Side-chain substitutions in a minibinder against a putative cupin domain

A phenylalanine near the N terminus of the target, a putative cupin domain-containing protein from a viral metagenome, meets more side chains of the starting binder than any other residue. It belongs to a largely hydrophobic surface of strands bordered by charged residues. All structures and binding effects described here are computed, not measured.

Target sequence: MKFEKIHEDNRGEIYLVLDALREGRELTLFTTRNGYARGGCIHRKSGESCVVIKGEIKYWIGDNTPIIMSRGDTCYIEAGVPHYFVALTDETVVMEWGALPEEKKEKYPPSRFIVDIINKRRSGIR

Starting minibinder, 73 residues: GDDEEVDRLADELVEVLRETKRRFLGPSAVDEEELRSIARSFARARDDPDAARLLSILREFFDEARAALRARQ

Computed backbone of the complex, before any changes:
Amino acid sequence: MKFEKIHEDNRGEIYLVLDALREGRELTLFTTRNGYARGGCIHRKSGESCVVIKGEIKYWIGDNTPIIMSRGDTCYIEAGVPHYFVALTDETVVMEWGALPEEKKEKYPPSRFIVDIINKRRSGIR
Amino acid sequence: GDDEEVDRLADELVEVLRETKRRFLGPSAVDEEELRSIARSFARARDDPDAARLLSILREFFDEARAALRARQ
């Protein structure tokens, strides 16, 4: 296991926390500033769990009504279900685990398009 | 010195991580040696300002989760 910052941008940081699970599953931490979005992803063969460590998010999971998640709230995202969230507070910290590493890079274009629009508008880039 | 403080912090974090792991990851997902390795990695990251802020947030969360679990007893 190691604690490694694997990405940083104007939204915040992504930390790889654990890669020691025998099935190659990772634990990651995302920091996200108010108004920015993360995700727009789909994991076709694996599910993913998340918990809000700090702050609040609004999470769009599949076609369900989006949910507000506060500190300590958890959710599970079934395999094949596209998902993205928006940070509602300064600062948010979300922990995620369970998805296969090779599936974490696959984008789901309709949701990813929404994420990109949200982030461009929040950063002031059109 | 610093290694002694890291070990002291890591010992505290192991207990918090163990209880939080049981809540989120299940009873057999990560063994004790891995928990201790994780805890030391967190403790050593305290010198990076961004990591230090994140660690402070995680410690607060883990401490509150532990307190909440004990209050249910």
């Amino acid at each position: 296991m190691k604690f490694e910052k694997i990405h940083e941008d104007n939204r915040g940081e992504i930390y790889l926390v654990l890669d020691a699970l025998r099935e190659g599953r990772e634990l990651t931490l995302f920091t996200t500033r108010n108004g920015y979005a993360r995700g727009g992803c789909i994991h076709r063969k694996s599910g993913e769990s998340c918990v809000v460590i700090k702050g609040e998010i609004k999470y769009w999971i599949g076609d369900n009504t989006p949910i507000i998640m506060s500190r300590g709230d958890t959710c599970y995202i079934e395999a094949g279900v596209p998902h993205y969230f928006v940070a509602l507070t300064d600062e948010t910290v979300v922990m995620e685990w369970g998805a296969l590493p090779e599936e974490k890079k696959e984008k789901y274009p309709p949701s990813r398009f929404i994420v990109d629009i949200i982030n461009k508008r929040r950063s002031g880039i059109r | 010195g610093d290694d002694e403080e890291v070990d002291r912090l890591a010992d505290e974090l192991v207990e918090v991580l163990r209880e939080t792991k049981r809540r989120f990851l299940g009873p057999s997902a990560v063994d004790e040696e891995e928990l201790r390795s994780i805890a030391r990695s967190f403790a050593r990251a305290r010198d990076d300002p961004d990591a230090a802020r994140l660690l402070s947030i995680l410690r607060e969360f883990f401490d509150e989760a532990r307190a909440a679990l004990r209050a249910r007893q």

The binder has three helices. The end of helix 1 lies against target V51 and W97, helix 2 covers target F3 and V17, and helix 3 runs across target L29, I53 and V93 toward R71. Each step modifies the working design, meaning the best one so far, and is compared with it.

Step 1 makes the substitution R23A in helix 1, removing an arginine that has no consistent contact with the target. Predicted affinity is lower, and the arginine stays. The variant cannot be placed reliably on the target, and the contacts do not explain the loss.

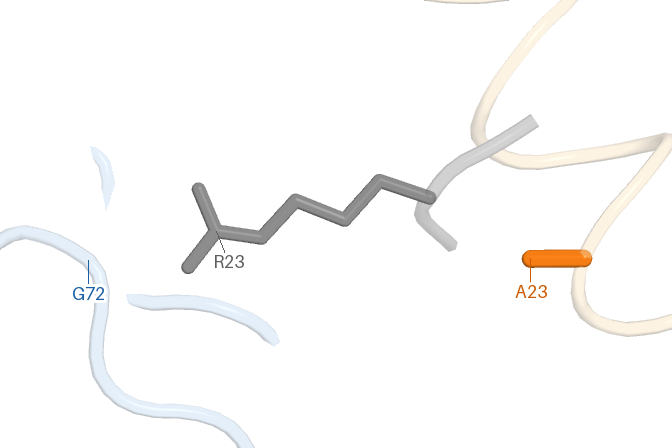
Binder R23A near target G72, with the old side chain in gray, the new one in orange and the target in blue. Dashes in these pictures mark polar contacts in a single prediction; only those that persist from model to model count as bonds in the text.

Step 2 introduces T20L at another helix 1 position without a regular partner on the target. The predicted effect is positive, and the substitution enters the working design. The leucine rests against target L27 and M95, and binder F24 also reaches M95, although binder A45 loses target F3. A longer, nonpolar side chain probably fills hydrophobic space that threonine leaves open.

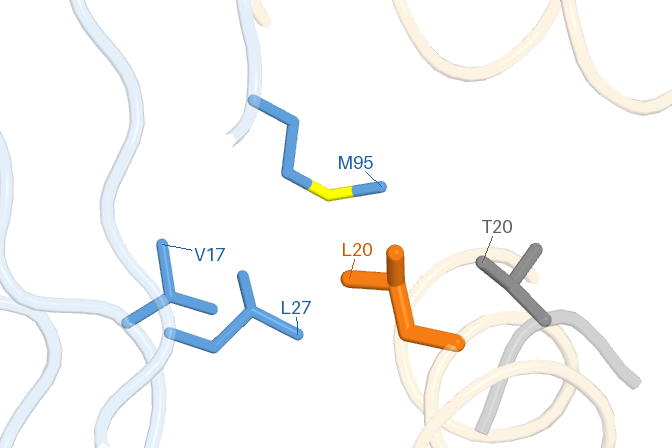
Binder T20L with target V17, L27 and M95.

In step 3, F24A removes the helix 1 aromatic ring that lies against target V51, M95 and W97. The variant scores below the working design and is set aside. No dependable binding arrangement emerges, which suggests that the ring supplies useful hydrophobic burial in this version of the binder.

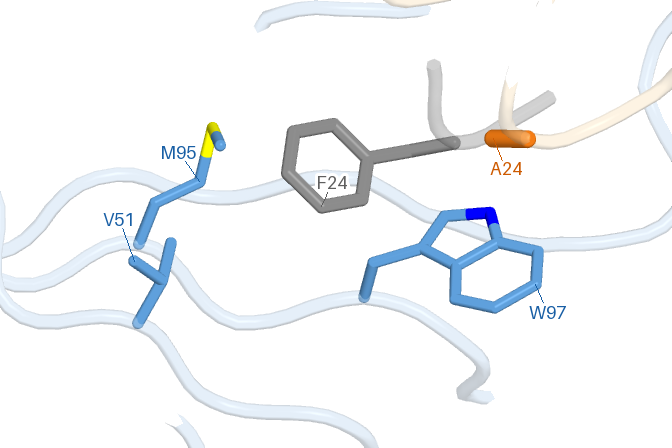
Binder F24A overlaid on the earlier complex, beside target V51, M95 and W97.

Step 4 reverses a charge in helix 1 with K21E, where the lysine makes no lasting target contact. Predicted affinity is essentially unchanged, and the lysine is retained. The glutamate also finds no partner, so charge at this position seems to matter little in the current arrangement.

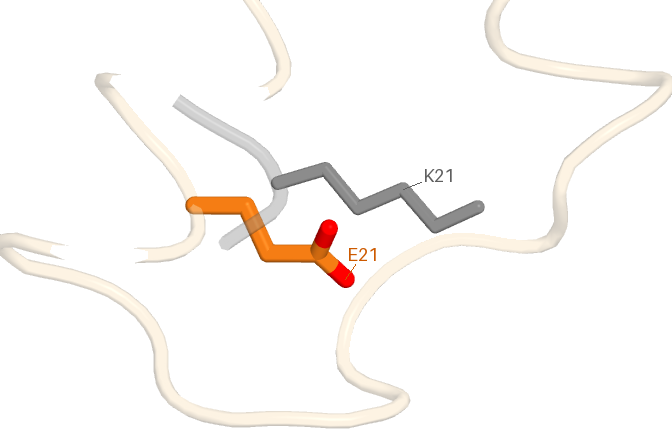
Binder K21E, with no target residue near enough to draw.

Step 5, L58Q, replaces a helix 3 leucine that sits on target L29 and I53. The modelled interaction gets much weaker, and the leucine remains. The variant has no well-defined position on the target, probably because a polar amide is costly to bury against side chains that offer no hydrogen bonds.

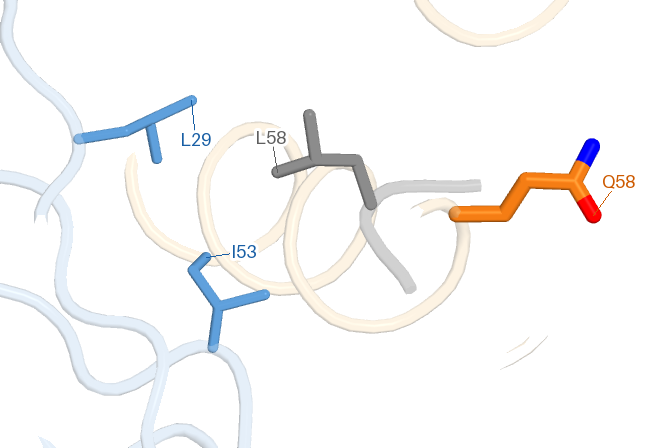
Binder L58Q overlaid on the earlier complex, with target L29 and I53.

Step 6 applies L13V to a helix 1 residue that does not regularly touch the target. This variant underperforms in silico and is dropped. The valine makes no steady contact either, but the binder shifts, its L58 gaining target F3 and its L25 losing target L27. The effect may be indirect, since valine is shorter and less suited to helices and could alter packing within the binder.

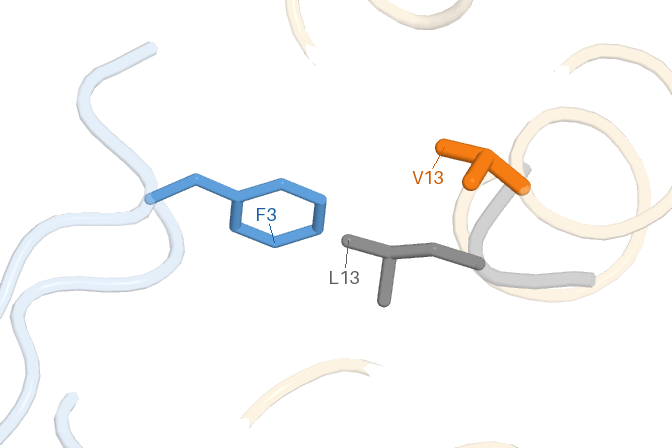
Binder L13V with target F3.

Step 7 exchanges isomers in helix 3 through I57L, where the isoleucine contacts target K54 and V93. The predicted effect is strongly negative, so isoleucine is kept. The variant lacks a reliable placement. Because size and hydrophobicity hardly change, the branching of the side chain is the likely issue.

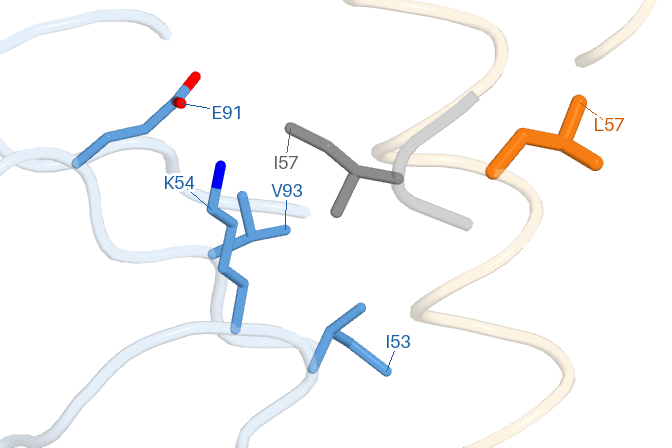
Binder I57L overlaid on the earlier complex, among target I53, K54, E91 and V93.

In step 8, D48F alters the loop before helix 3, where the aspartate forms a salt bridge with target K5. Predicted affinity is far lower, and the substitution is not adopted. The bound arrangement becomes uncertain. Losing the charge pair and putting a large hydrophobic ring in a polar setting could both contribute.

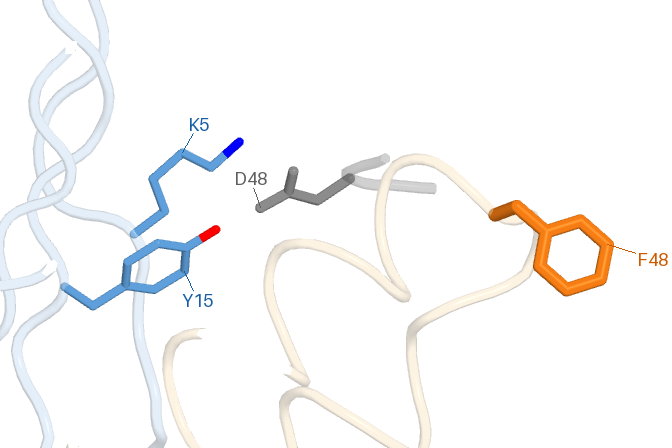
Binder D48F overlaid on the earlier complex, near target K5 and Y15.

Step 9 combines L20Y, I38K and E60W, one in each helix. Beforehand, binder L20 contacts target L27 and M95, binder I38 contacts target K2 and L18, and binder E60 grazes target R71. The combination scores far below the working design and is discarded. It yields no trustworthy placement. Crowding by the aromatic rings or a new charge on hydrophobic surface might be responsible, but the three effects cannot be separated.

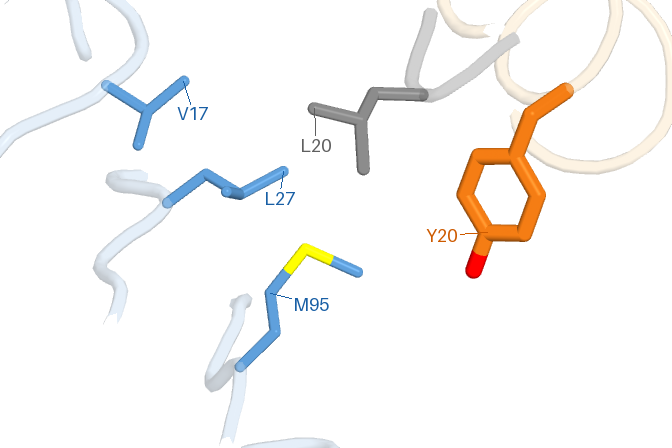
Binder L20Y overlaid on the earlier complex, with target V17, L27 and M95.

Step 10 combines F24A in helix 1, S28E in the following loop and S41V in helix 2. Beforehand, binder F24 contacts target V51, M95 and W97, binder S28 has no regular partner, and binder S41 touches target K2. The modelled interaction gets much stronger, and all three substitutions are carried forward. The alanine brushes target S49, T74, C75 and Y76, the glutamate just reaches Y76, and the valine lies against target M1 and V17.

The binder also shifts. Its L20 moves from target M95 to V51, its I38 gains target L27 and its D31 pairs with target R22, while its L25 leaves target L27 and W97. Since F24A alone is unfavorable in step 3, the accompanying changes plausibly support a different seating that does without the ring. No single substitution can be given the credit.

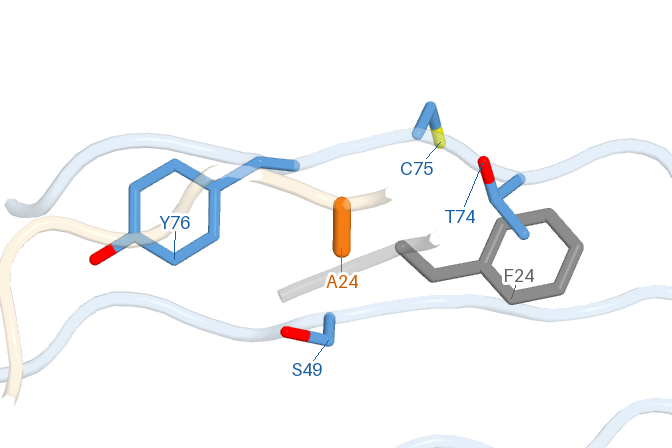
Binder F24A with target S49, T74, C75 and Y76, the old binder overlaid on the new complex.

Step 11 introduces A45K in helix 2, where the alanine again rests on target F3. Predicted affinity is much lower, and the alanine stays. The variant does not settle into a clear position, perhaps because a long, charged side chain cannot fit where a methyl group meets the ring.

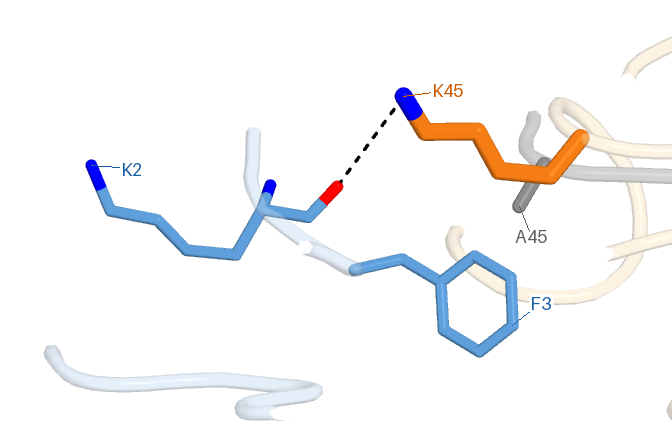
Binder A45K with target K2 and F3.

In step 12, F61K replaces the helix 3 phenylalanine that covers target I53, R71 and G72. The variant underperforms by a wide margin in silico and is rejected. Its placement is unresolved. Lysine presumably gives up a broad packing surface while bringing a positive charge close to target R71.

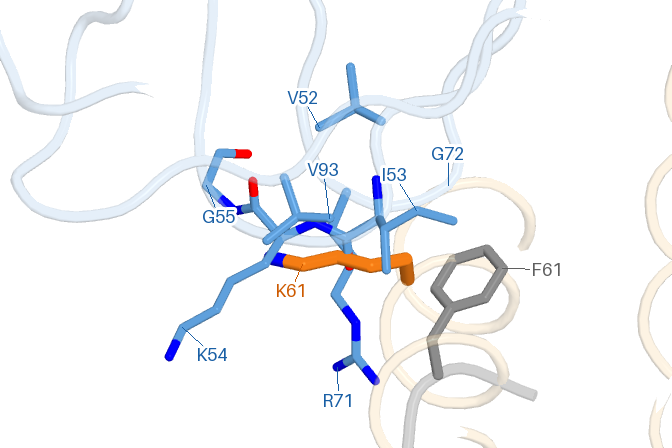
Binder F61K overlaid on the earlier complex, with target V52, I53, K54, G55, R71, G72 and V93.

Step 13 makes G26L in the loop after helix 1, at a glycine with no persistent target contact. The predicted effect is large and negative, and the glycine is retained. The leucine does reach target W97, and binder L25 gains target T74, but binder L20 loses target V51 and binder A51 loses target Y15. The loop may need the backbone freedom of glycine to seat the rest of the interface.

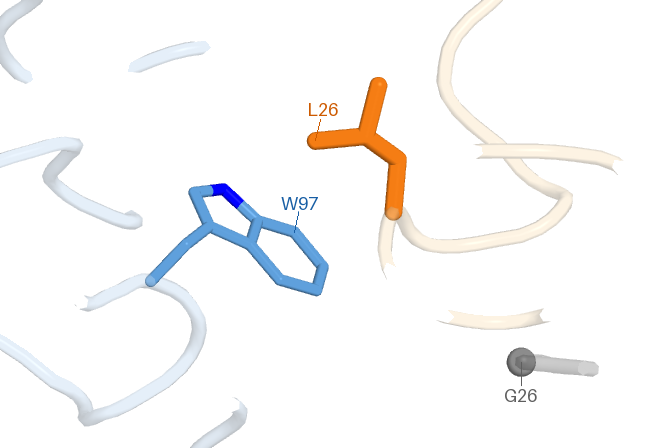
Binder G26L with target W97, the old binder overlaid on the new complex.

Step 14, A51K, lengthens a residue in the loop before helix 3 that contacts target F3 and Y15. The variant scores above the working design and replaces it. The lysine keeps both aromatic contacts and adds a hydrogen bond to the backbone of target F3. Further hydrogen bonds appear between the backbone of binder A24 and target S49, and between binder E34 and the backbone of target R22. Lysine probably suits this site because its carbon chain can lie along the rings while its amine reaches a polar partner.

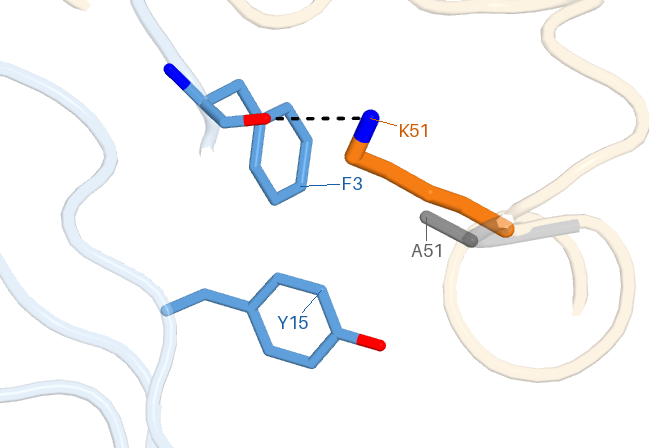
Binder A51K with target F3 and Y15.

Step 15 applies S37A to a helix 2 serine in marginal contact with target L18. The modelled interaction is about as strong as before, and the serine remains. The alanine touches L18 just as lightly. Binder V41 gains target L18, while binder F42 loses target M95 and binder L58 loses target I53. The hydroxyl appears to contribute little.

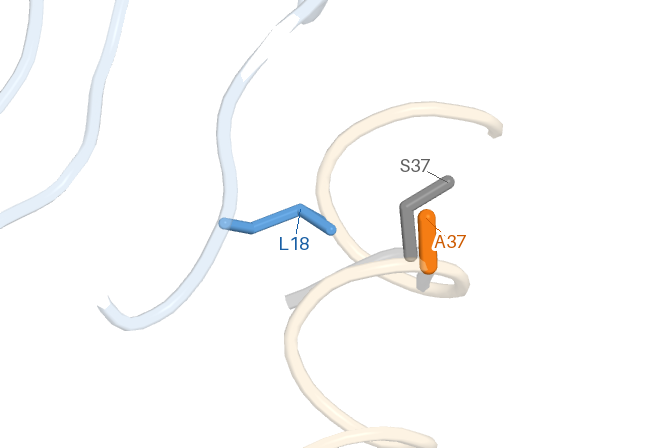
Binder S37A with target L18.

In step 16, E60F replaces a helix 3 glutamate whose backbone forms a hydrogen bond with target R71. Predicted affinity is far lower, and the glutamate is kept. The variant cannot be positioned with confidence. A backbone bond alone does not explain a side-chain preference, although a negative charge near target R71 may be more favorable than a bulky ring.

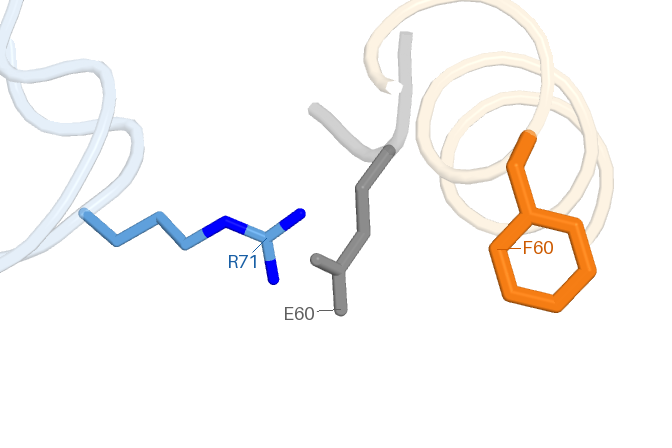
Binder E60F overlaid on the earlier complex, beside target R71.

The best design overall is the one from step 14, carrying T20L, F24A, S28E, S41V and A51K. Its predicted affinity is far higher than that of the starting binder, and its interface is modelled with confidence.

Final sequence: GDDEEVDRLADELVEVLRELKRRALGPEAVDEEELRSIARVFARARDDPDKARLLSILREFFDEARAALRARQ

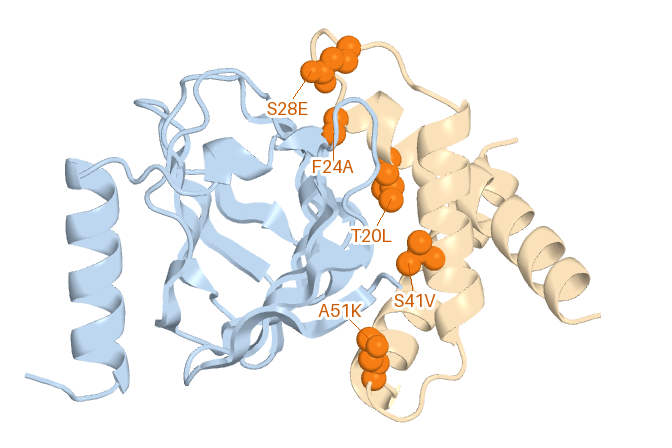
The final complex, with the target in pale blue, the binder in pale orange and the side chains that differ from the start as orange spheres.

The predictions favor a binder that covers the target's hydrophobic strands with closely fitting nonpolar side chains. Binder V41, F42, A45, L54 and L55 surround target F3, and binder I38 lies on target L21 and L27. In helix 3, the preferred residues are isoleucine at 57 against target V93, leucine at 58 against target L29 and I53, and phenylalanine at 61 against target I53 and R71. In helix 1, leucine is favored over threonine at 20, while alanine at 24 is favored only in the variant that also brings E28 and V41.

Around this core, the models favor polar side chains that find partners. Binder K51 combines aromatic packing with a bond to the target backbone, and binder E28, E34, R53 and E64 form salt bridges with target R25, R22, E91 and R71, respectively, though these pairs are not tested individually. Binder K21 and R23, initially without partners, end up hydrogen bonded to target S49 and G72. The predictions argue against lysine at binder positions 45 and 61, glutamine at 58, leucine at 57, and phenylalanine in place of the acids at 48 and 60. They also favor keeping binder L13, R23 and G26, each of which is costly to replace even when it has no steady contact with the target.